Mutating a minibinder against the mRNA interferase YoeB

The starting design is a helical minibinder of 94 residues, and the model cannot say with confidence how it sits on its target, the bacterial mRNA interferase YoeB. Every structure and binding change described here is a computed prediction, not a laboratory observation.

Target sequence: MPNGIPVKPLRKDLEVFLSKRGLKQKWVKAKNIFESDLRHPSLHTELLEPRWRGIYSFRLDKTYRALFFITDGKAEVFQITNHYR

Starting design: MSKKKLSKEELEKELDELIELLKELVEVKKKDPFSDENEELMEKVLDKQAEIPLDEEEWKLFREAFRKVMTTGAPEGRKAVKEFVKEIRELLKQ

Computed backbone of the complex, before any changes:
């Protein structure tokens, strides 16, 4: 039984954002952890309020989170942000 | 979701506002997907949707449109909004 789910390839603009903010290594590390164990404590994976929207997050670091949907058993990241509540 | 009754005219007005916010989100996201403006607008879209008493079928149409707006580029996002408008208005005729 896998403890993680695959992450779909990032949109190009998200890749550019990661590079511009020096977050690419943190992203790769967090993504690999997530795909192995989405409940790993370092990620703080959570379903955001209100829960019926189906928007999840996991952390890249103390500042940034990846926001994602789960679509067809895969994580589809749509935003990387330091401001989401 | 609250099951407030709105007249057809009121519901269409509320949906038009939501649709305009979605259209704006497509364009703001294209310009700078990481701006404060983009994040505030994304939250505004979701908050506006929550104020509209959509049934389950209508909610599913919105959710798919929002997902495409947020996960695809602007041409695909604009198409997703147009399809949402068509589909949601067809449902409301019933």
């Amino acid at each position: 039984m896998p403890n993680g789910i695959p992450v779909k390839p990032l949109r190009k603009d998200l890749e550019v954002f990661l590079s511009k903010r020096g977050l690419k290594q943190k992203w790769v590390k967090a993504k690999n952890i997530f795909e192995s164990d989405l409940r790993h404590p370092s990620l703080h994976t959570e379903l955001l309020e209100p829960r019926w929207r189906g928007i999840y997050s996991f952390r890249l670091d103390k500042t940034y989170r990846a926001l994602f949907f789960i679509t067809d058993g895969k994580a589809e990241v749509f935003q990387i942000t330091n401001h989401y509540r | 979701m609250s099951k407030k009754k709105l007249s057809k005219e009121e519901l269409e007005k509320e949906l038009d506002e939501l649709i305009e916010l979605l259209k704006e989100l497509v364009e703001v996201k294209k310009k700078d997907p990481f701006s404060d403006e983009n994040e505030e607008l994304m939250e505004k879209v979701l908050d506006k949707q929550a104020e509209i008493p959509l049934d389950e079928e209508e909610w599913k149409l919105f959710r798919e449109a929002f997902r495409k707006v947020m996960t695809t580029g602007a041409p695909e996002g604009r198409k997703a909004v147009k399809e949402f408008v068509k589909e949601i208005r067809e449902l409301l005729k019933q």

Each variant is made from the running best, initially the starting design, and compared with it. All mutations are in the binder.

1. Problem: Is F34Y a gain-of-affinity substitution? Solution: No, predicted affinity is about the same. The mutation adds a hydroxyl to an aromatic ring in a binder loop. Neither version can be placed reliably on the target, so there are no contacts to compare. The starting design remains the running best.

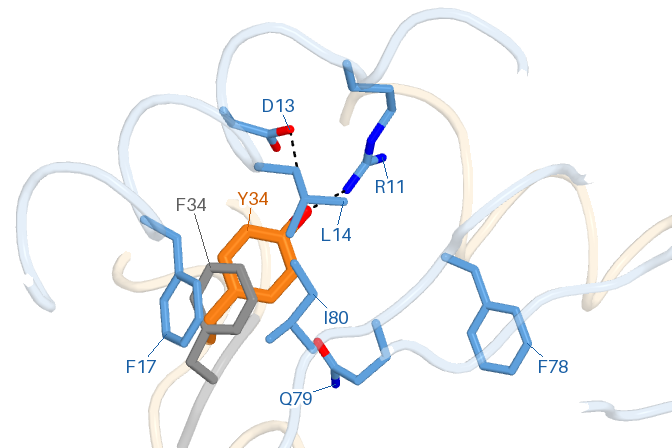
F34Y near target Arg11, Asp13, Leu14, Phe17 and Gln79, with the old side chain gray, the new one orange and target residues blue. Dashes in these pictures mark polar contacts in a single prediction; some don't hold up in repeat predictions, and the text doesn't count them.

2. Problem: Evaluate F34N with W59M and F66W: better binder, worse binder, or equivalent? Solution: A worse binder, by prediction. Loop position 34 trades its ring for a small amide, while helix 3 loses a ring at 59 and gains a larger one at 66. Lost aromatic surface or added bulk might matter, but with no dependable pose for either design, the cause stays open. The mutations are dropped.

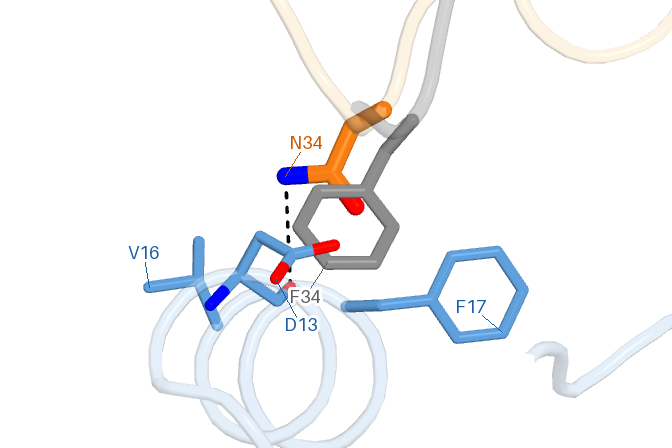
F34N near target Asp13, Val16 and Phe17, with the old binder laid onto the new pose.

3. Problem: Up, down, or flat: binding after L15V, Q49V and W59F? Solution: Up, the model predicts. The binder now takes a defined position, with its Val49 in helix 2 and Phe59 in helix 3 both resting against target Trp52. Val15, in binder helix 1, makes no lasting target contact. Nonpolar side chains plausibly suit the broad tryptophan ring, though no single mutation can be credited. All three carry forward.

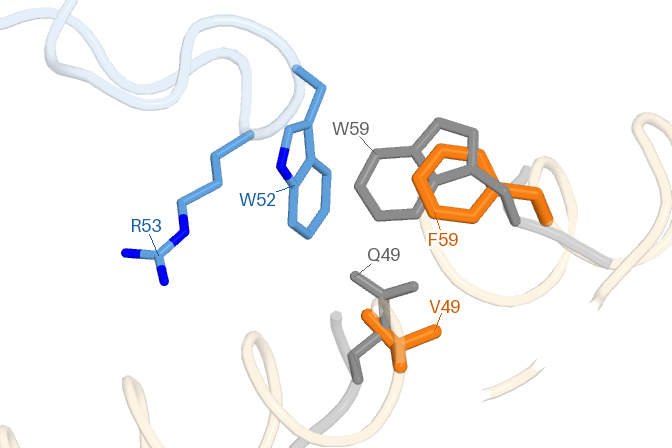
W59F and Q49V beside target Trp52 and Arg53.

4. Problem: Does the variant with P33Y, E43Y and F59I weaken or strengthen association with the target? Solution: It is predicted to do neither. Binder Pro33 hydrogen-bonds through its backbone to target Gln79. Tyrosine at this loop position bonds to target Arg11, Gln79 and the Phe78 backbone, and lies against Arg11, Asp13 and Leu14. In helix 2, however, E43Y exchanges a salt bridge with target Arg53 and a hydrogen bond to Tyr84 for packing against Arg85. Binder Ile59 keeps the contact with target Trp52, while binder Leu46 loses it. Gains and losses may cancel, and the running best stands.

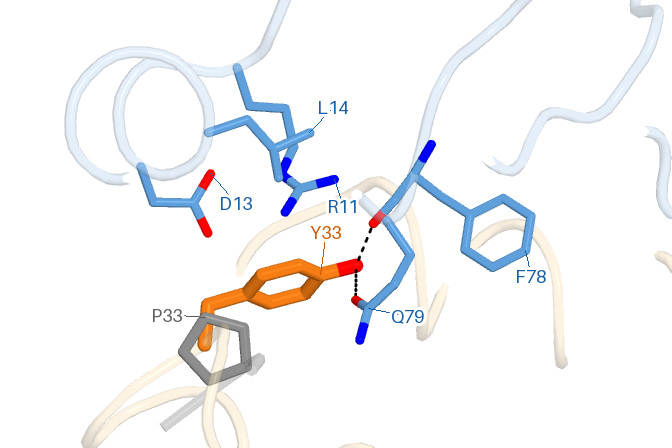
P33Y with target Arg11, Asp13, Leu14, Phe78 and Gln79.

5. Problem: Should I expect E39M and E43N to leave binding intact, or change it? Solution: Expect them to leave it about intact. In helix 2, E39M replaces a hydrogen bond to target His83 with packing against Leu67 and Gln79. E43N reduces the salt bridge with target Arg53 to a hydrogen bond and loses the bond to Tyr84, as might be expected of a shorter, neutral side chain. The new packing may offset those polar losses. This variant is not kept.

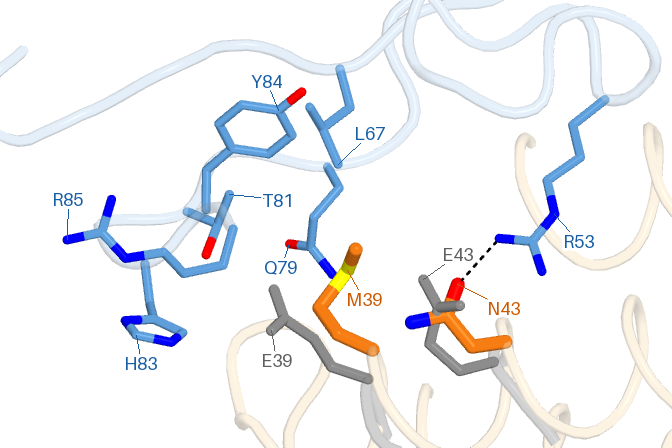
E39M and E43N with target Arg53, Leu67, Gln79, His83 and Tyr84.

6. Problem: Are N38S and E39M expected to increase affinity for the target? Solution: Yes, an increase is expected. Binder Asn38, in helix 2, only grazes target Gln79, and serine there has no persistent contact. Binder Met39 again gives up the bond to target His83 and leans on Gln79, while binder Phe34 gains contact with target Asp13. Unlike variant 5, this one retains binder Glu43, which may let a benefit of methionine show, although the serine could also contribute. Both mutations join the running best.

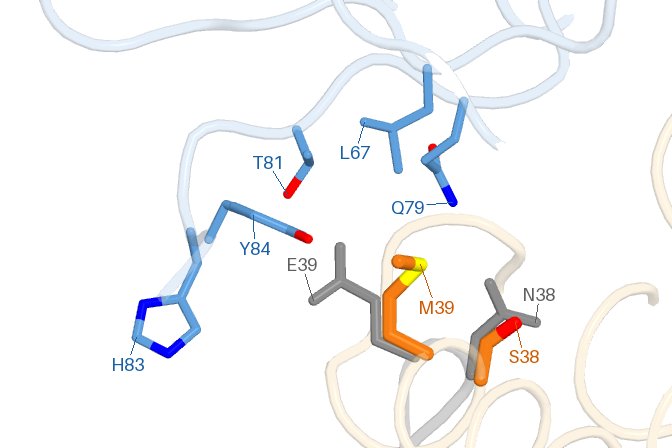
E39M and N38S with target Leu67, Gln79, Thr81, His83 and Tyr84.

7. Problem: Is R63H a gain-of-affinity substitution? Solution: Yes, computed affinity improves. Arg63, in binder helix 3, hydrogen-bonds to the backbone of target Trp52 and Arg53. Histidine keeps the bond to Arg53 and adds packing against target Phe69, suggesting that a compact polar ring suits a spot offering both backbone and aromatic surface. Binder Arg67 meanwhile loses a salt bridge with target Glu76 and contact with target Thr71, but escapes the like charge of target Lys8. R63H is kept.

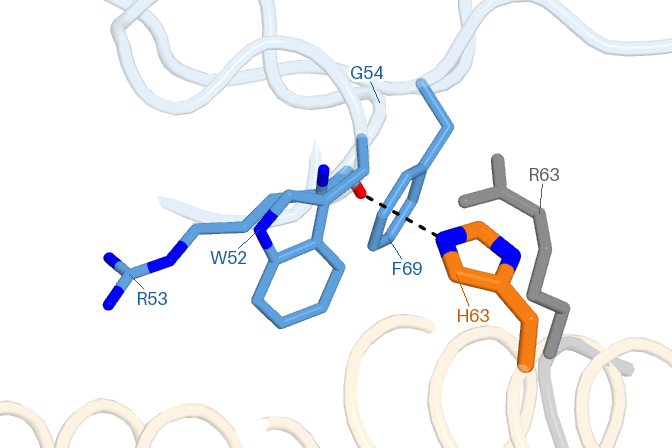
R63H with target Trp52, Arg53, Gly54 and Phe69.

8. Problem: Evaluate E43Q with L46K: better binder, worse binder, or equivalent? Solution: A far worse binder, as modelled. In helix 2 of the running best, Glu43 links to target Arg53 and Tyr84, and binder Leu46 lies against target Trp52 and Arg53. The variant has no reliable pose. Removing a negative charge and adding a positive one near an arginine probably turns attraction into repulsion and spoils nonpolar packing, but the two mutations cannot be separated. Both are discarded.

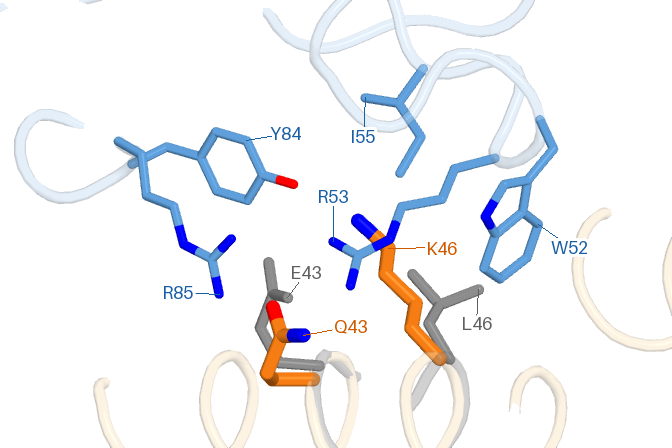
L46K and E43Q near target Trp52, Arg53 and Tyr84, with the variant laid onto the earlier design's pose.

9. Problem: Up, down, or flat: binding after E58Q? Solution: Flat, by prediction. Neither glutamate nor glutamine at this helix 3 position holds a contact with the target, which is probably why removing the charge matters little. The running best keeps Glu58.

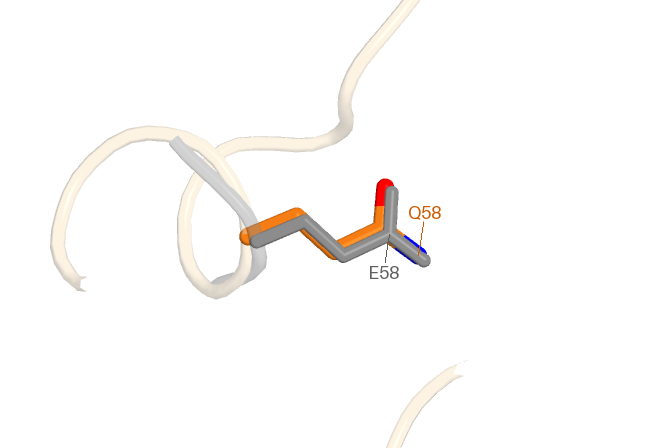
E58Q, with no target residue near enough to be drawn.

10. Problem: Does the variant with L46I and T72S weaken or strengthen the association? Solution: It greatly weakens the predicted association. Beforehand, binder Leu46 rests on target Trp52 and Arg53, whereas Thr72, in a binder loop, merely brushes target Arg11. Afterwards the binder cannot be placed with confidence. Isoleucine branches closer to the backbone than leucine and may fit this helical site poorly. That makes L46I the likelier cause, though it is not tested alone. Neither mutation is kept.

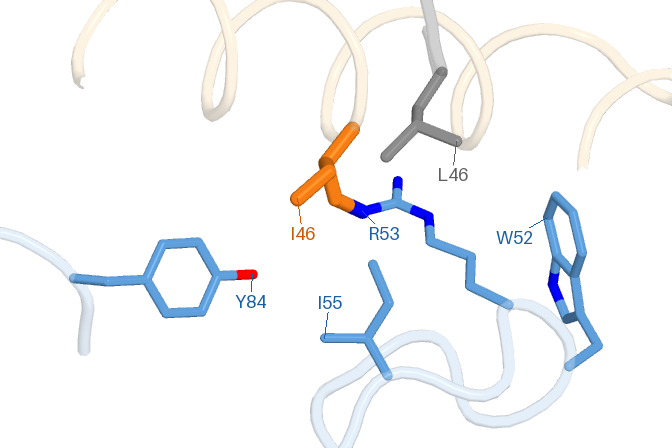
L46I with target Trp52, Arg53, Ile55 and Tyr84.

11. Problem: Should I expect T72G to leave binding intact, or change it? Solution: Expect a change for the better. The threonine's faint contact with target Arg11 disappears, and glycine forms no steady replacement, so the contacts do not explain the gain. Glycine may allow the loop a more comfortable backbone shape. T72G carries forward.

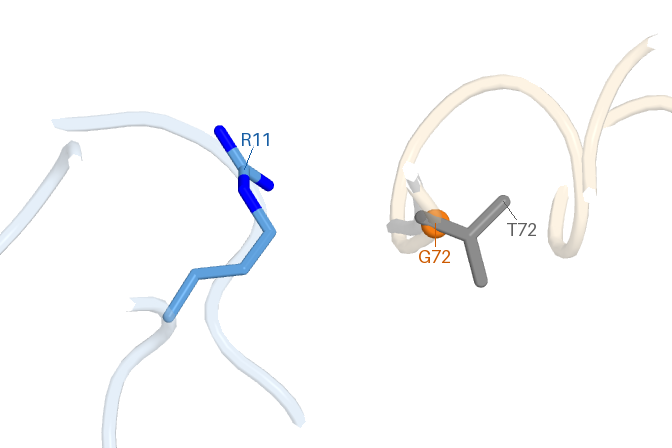
T72G near target Arg11.

12. Problem: Are F34Y, R67Y and M70Y expected to increase affinity? Solution: No; a large decrease is expected. In the running best, loop residue Phe34 nestles among target Asp13, Leu14, Phe17 and Gln79. In binder helix 3, Arg67 and Met70 both touch target Phe69, and the methionine also meets target Phe78 and bonds through its own backbone to target Arg11. With the tyrosines, no trustworthy pose remains. Rigid rings may crowd places that flexible chains fit, or a hydroxyl may be buried without a partner. Variant 1 does not clear F34Y, since there was no defined interface to disturb. The running best is unchanged.

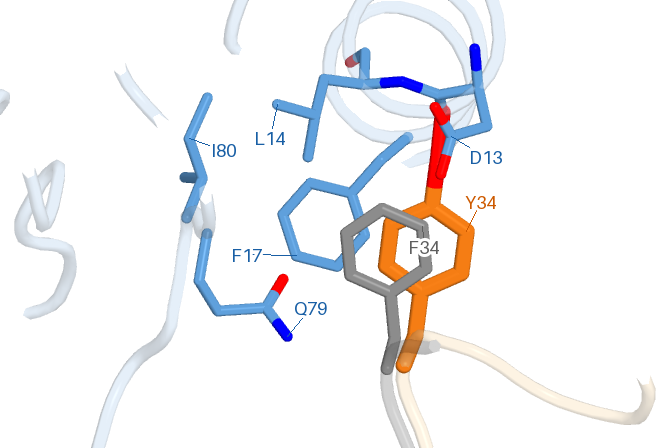
F34Y with target Asp13, Leu14, Phe17, Gln79 and Ile80.

13. Problem: Is K29R with V49R a gain-of-affinity pair? Solution: Yes, modelled affinity improves. Position 29, in binder helix 1, remains a positive charge close to target Arg11. Position 49, in helix 2, still lies against target Trp52. Arginine's long chain and flat, charged tip can pair well with an aromatic ring, which is a possible explanation, but the contact partners are unchanged and neither mutation is isolated. Both enter the running best.

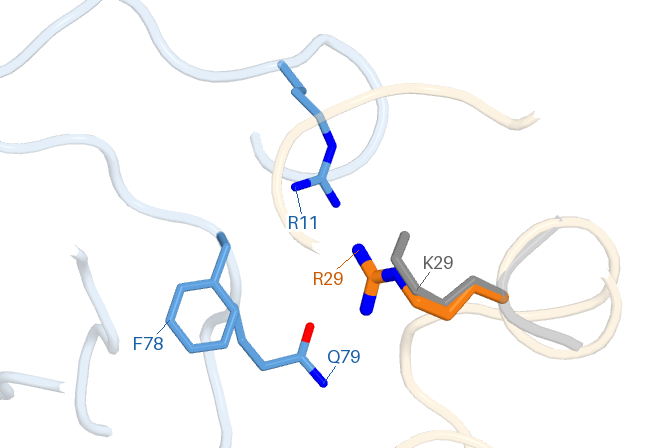
K29R with target Arg11, Phe78 and Gln79.

14. Problem: Evaluate M39V: better binder, worse binder, or equivalent? Solution: A worse binder, the model predicts. Methionine reaches from helix 2 to target Gln79 and Tyr84, whereas the shorter, branched valine meets His83 instead. Binder Glu43 also loses its links to target Arg53 and Tyr84, and binder Leu46 comes away from Arg53. New contacts, including a hydrogen bond from binder Arg29 to target Gln79, apparently fail to compensate. Met39 may help seat its whole helix, and it stays.

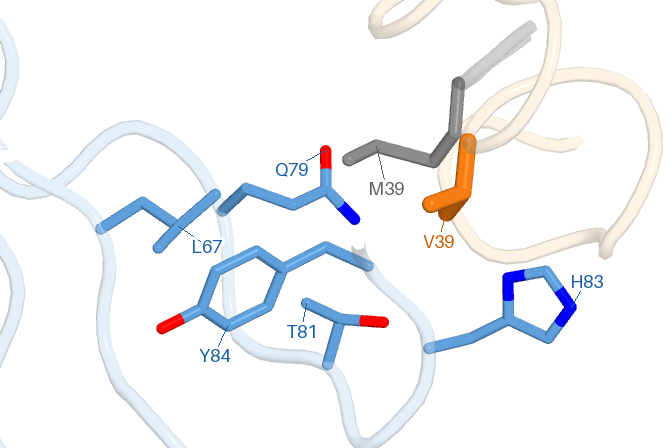
M39V with target Leu67, Gln79, Thr81, His83 and Tyr84.

15. Problem: Up, down, or flat: binding after F66L? Solution: Sharply down, by prediction. Leucine in helix 3 still touches target Phe69, as phenylalanine does, but contacts shift in helix 2. Binder Met39 exchanges target Tyr84 for Thr81, and binder Glu43 gives up its bonds to target Arg53 and Tyr84 to lie against Trp52. The larger, flat ring may hold the binder at an angle that lets those polar links form. The running best keeps Phe66.

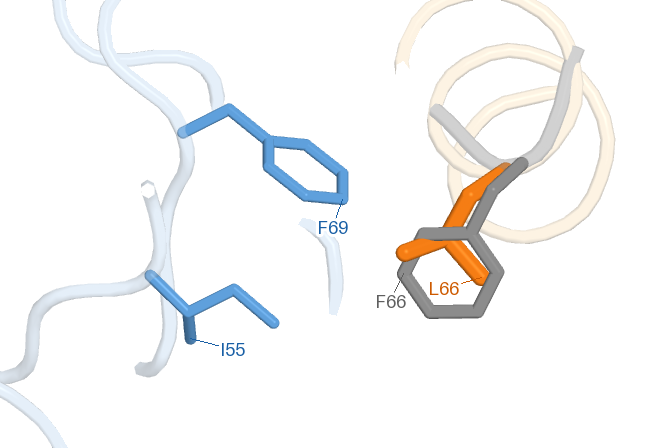
F66L with target Ile55 and Phe69.

16. Problem: Does the variant with R29K and H63R weaken or strengthen the association? Solution: It weakens the computed association. Lysine at binder position 29 leaves a positive charge near target Arg11. Arginine at 63 loses histidine's bond to the target Arg53 backbone and its packing against Phe69, and finds no stable partner, although binder Arg67 regains its salt bridge with target Glu76. Variant 7 points to H63R as the likely cause, without excluding R29K. Neither reversal is kept.

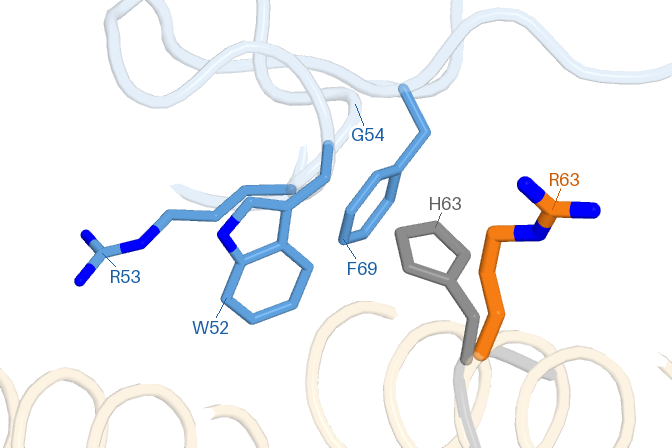
H63R with target Trp52, Arg53, Gly54 and Phe69.

The best design overall is variant 13, which differs from the start by L15V, K29R, N38S, E39M, Q49R, W59F, R63H and T72G. It has a confidently modelled interface and is predicted to bind far better than the starting design.

Final design: MSKKKLSKEELEKEVDELIELLKELVEVRKKDPFSDESMELMEKVLDKRAEIPLDEEEFKLFHEAFRKVMTGGAPEGRKAVKEFVKEIRELLKQ

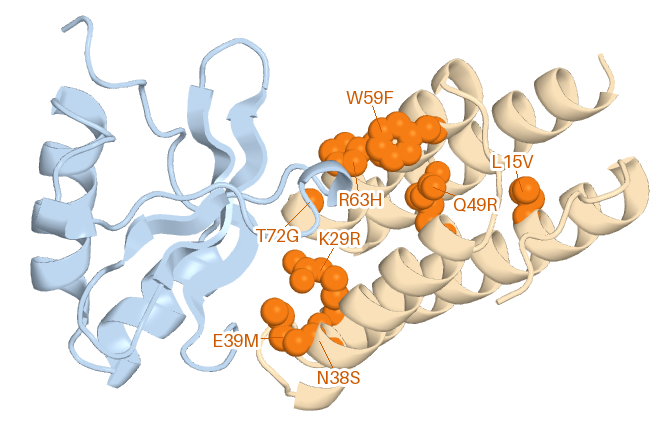
The whole final complex, with the target pale blue, the binder pale orange and side chains that differ from the start as orange spheres.

Against YoeB, the predictions favor a binder that covers the target's aromatic side chains and pairs a negative charge with its Arg53. Target Trp52 is met by leucine at binder position 46, arginine at 49 and phenylalanine at 59. Target Phe69 is met by binder His63, Phe66, Arg67, Met70 and Thr71, with single mutations supporting a compact polar ring at 63 and an aromatic ring at 66. In helix 2, the favored design has a long, flexible methionine at 39 against target Gln79 and Tyr84, and acidic residues at 43 and 47 bridging to target Arg53. In the loops, it keeps Phe34 against target Leu14 and Phe17, and does better with glycine than threonine at 72.

The predictions disfavor valine at 39 and leucine at 66, each of which costs binder Glu43 its polar links. They also warn against replacing binder Leu46 or putting tyrosines at 34, 67 and 70, though that evidence comes only from combined mutations.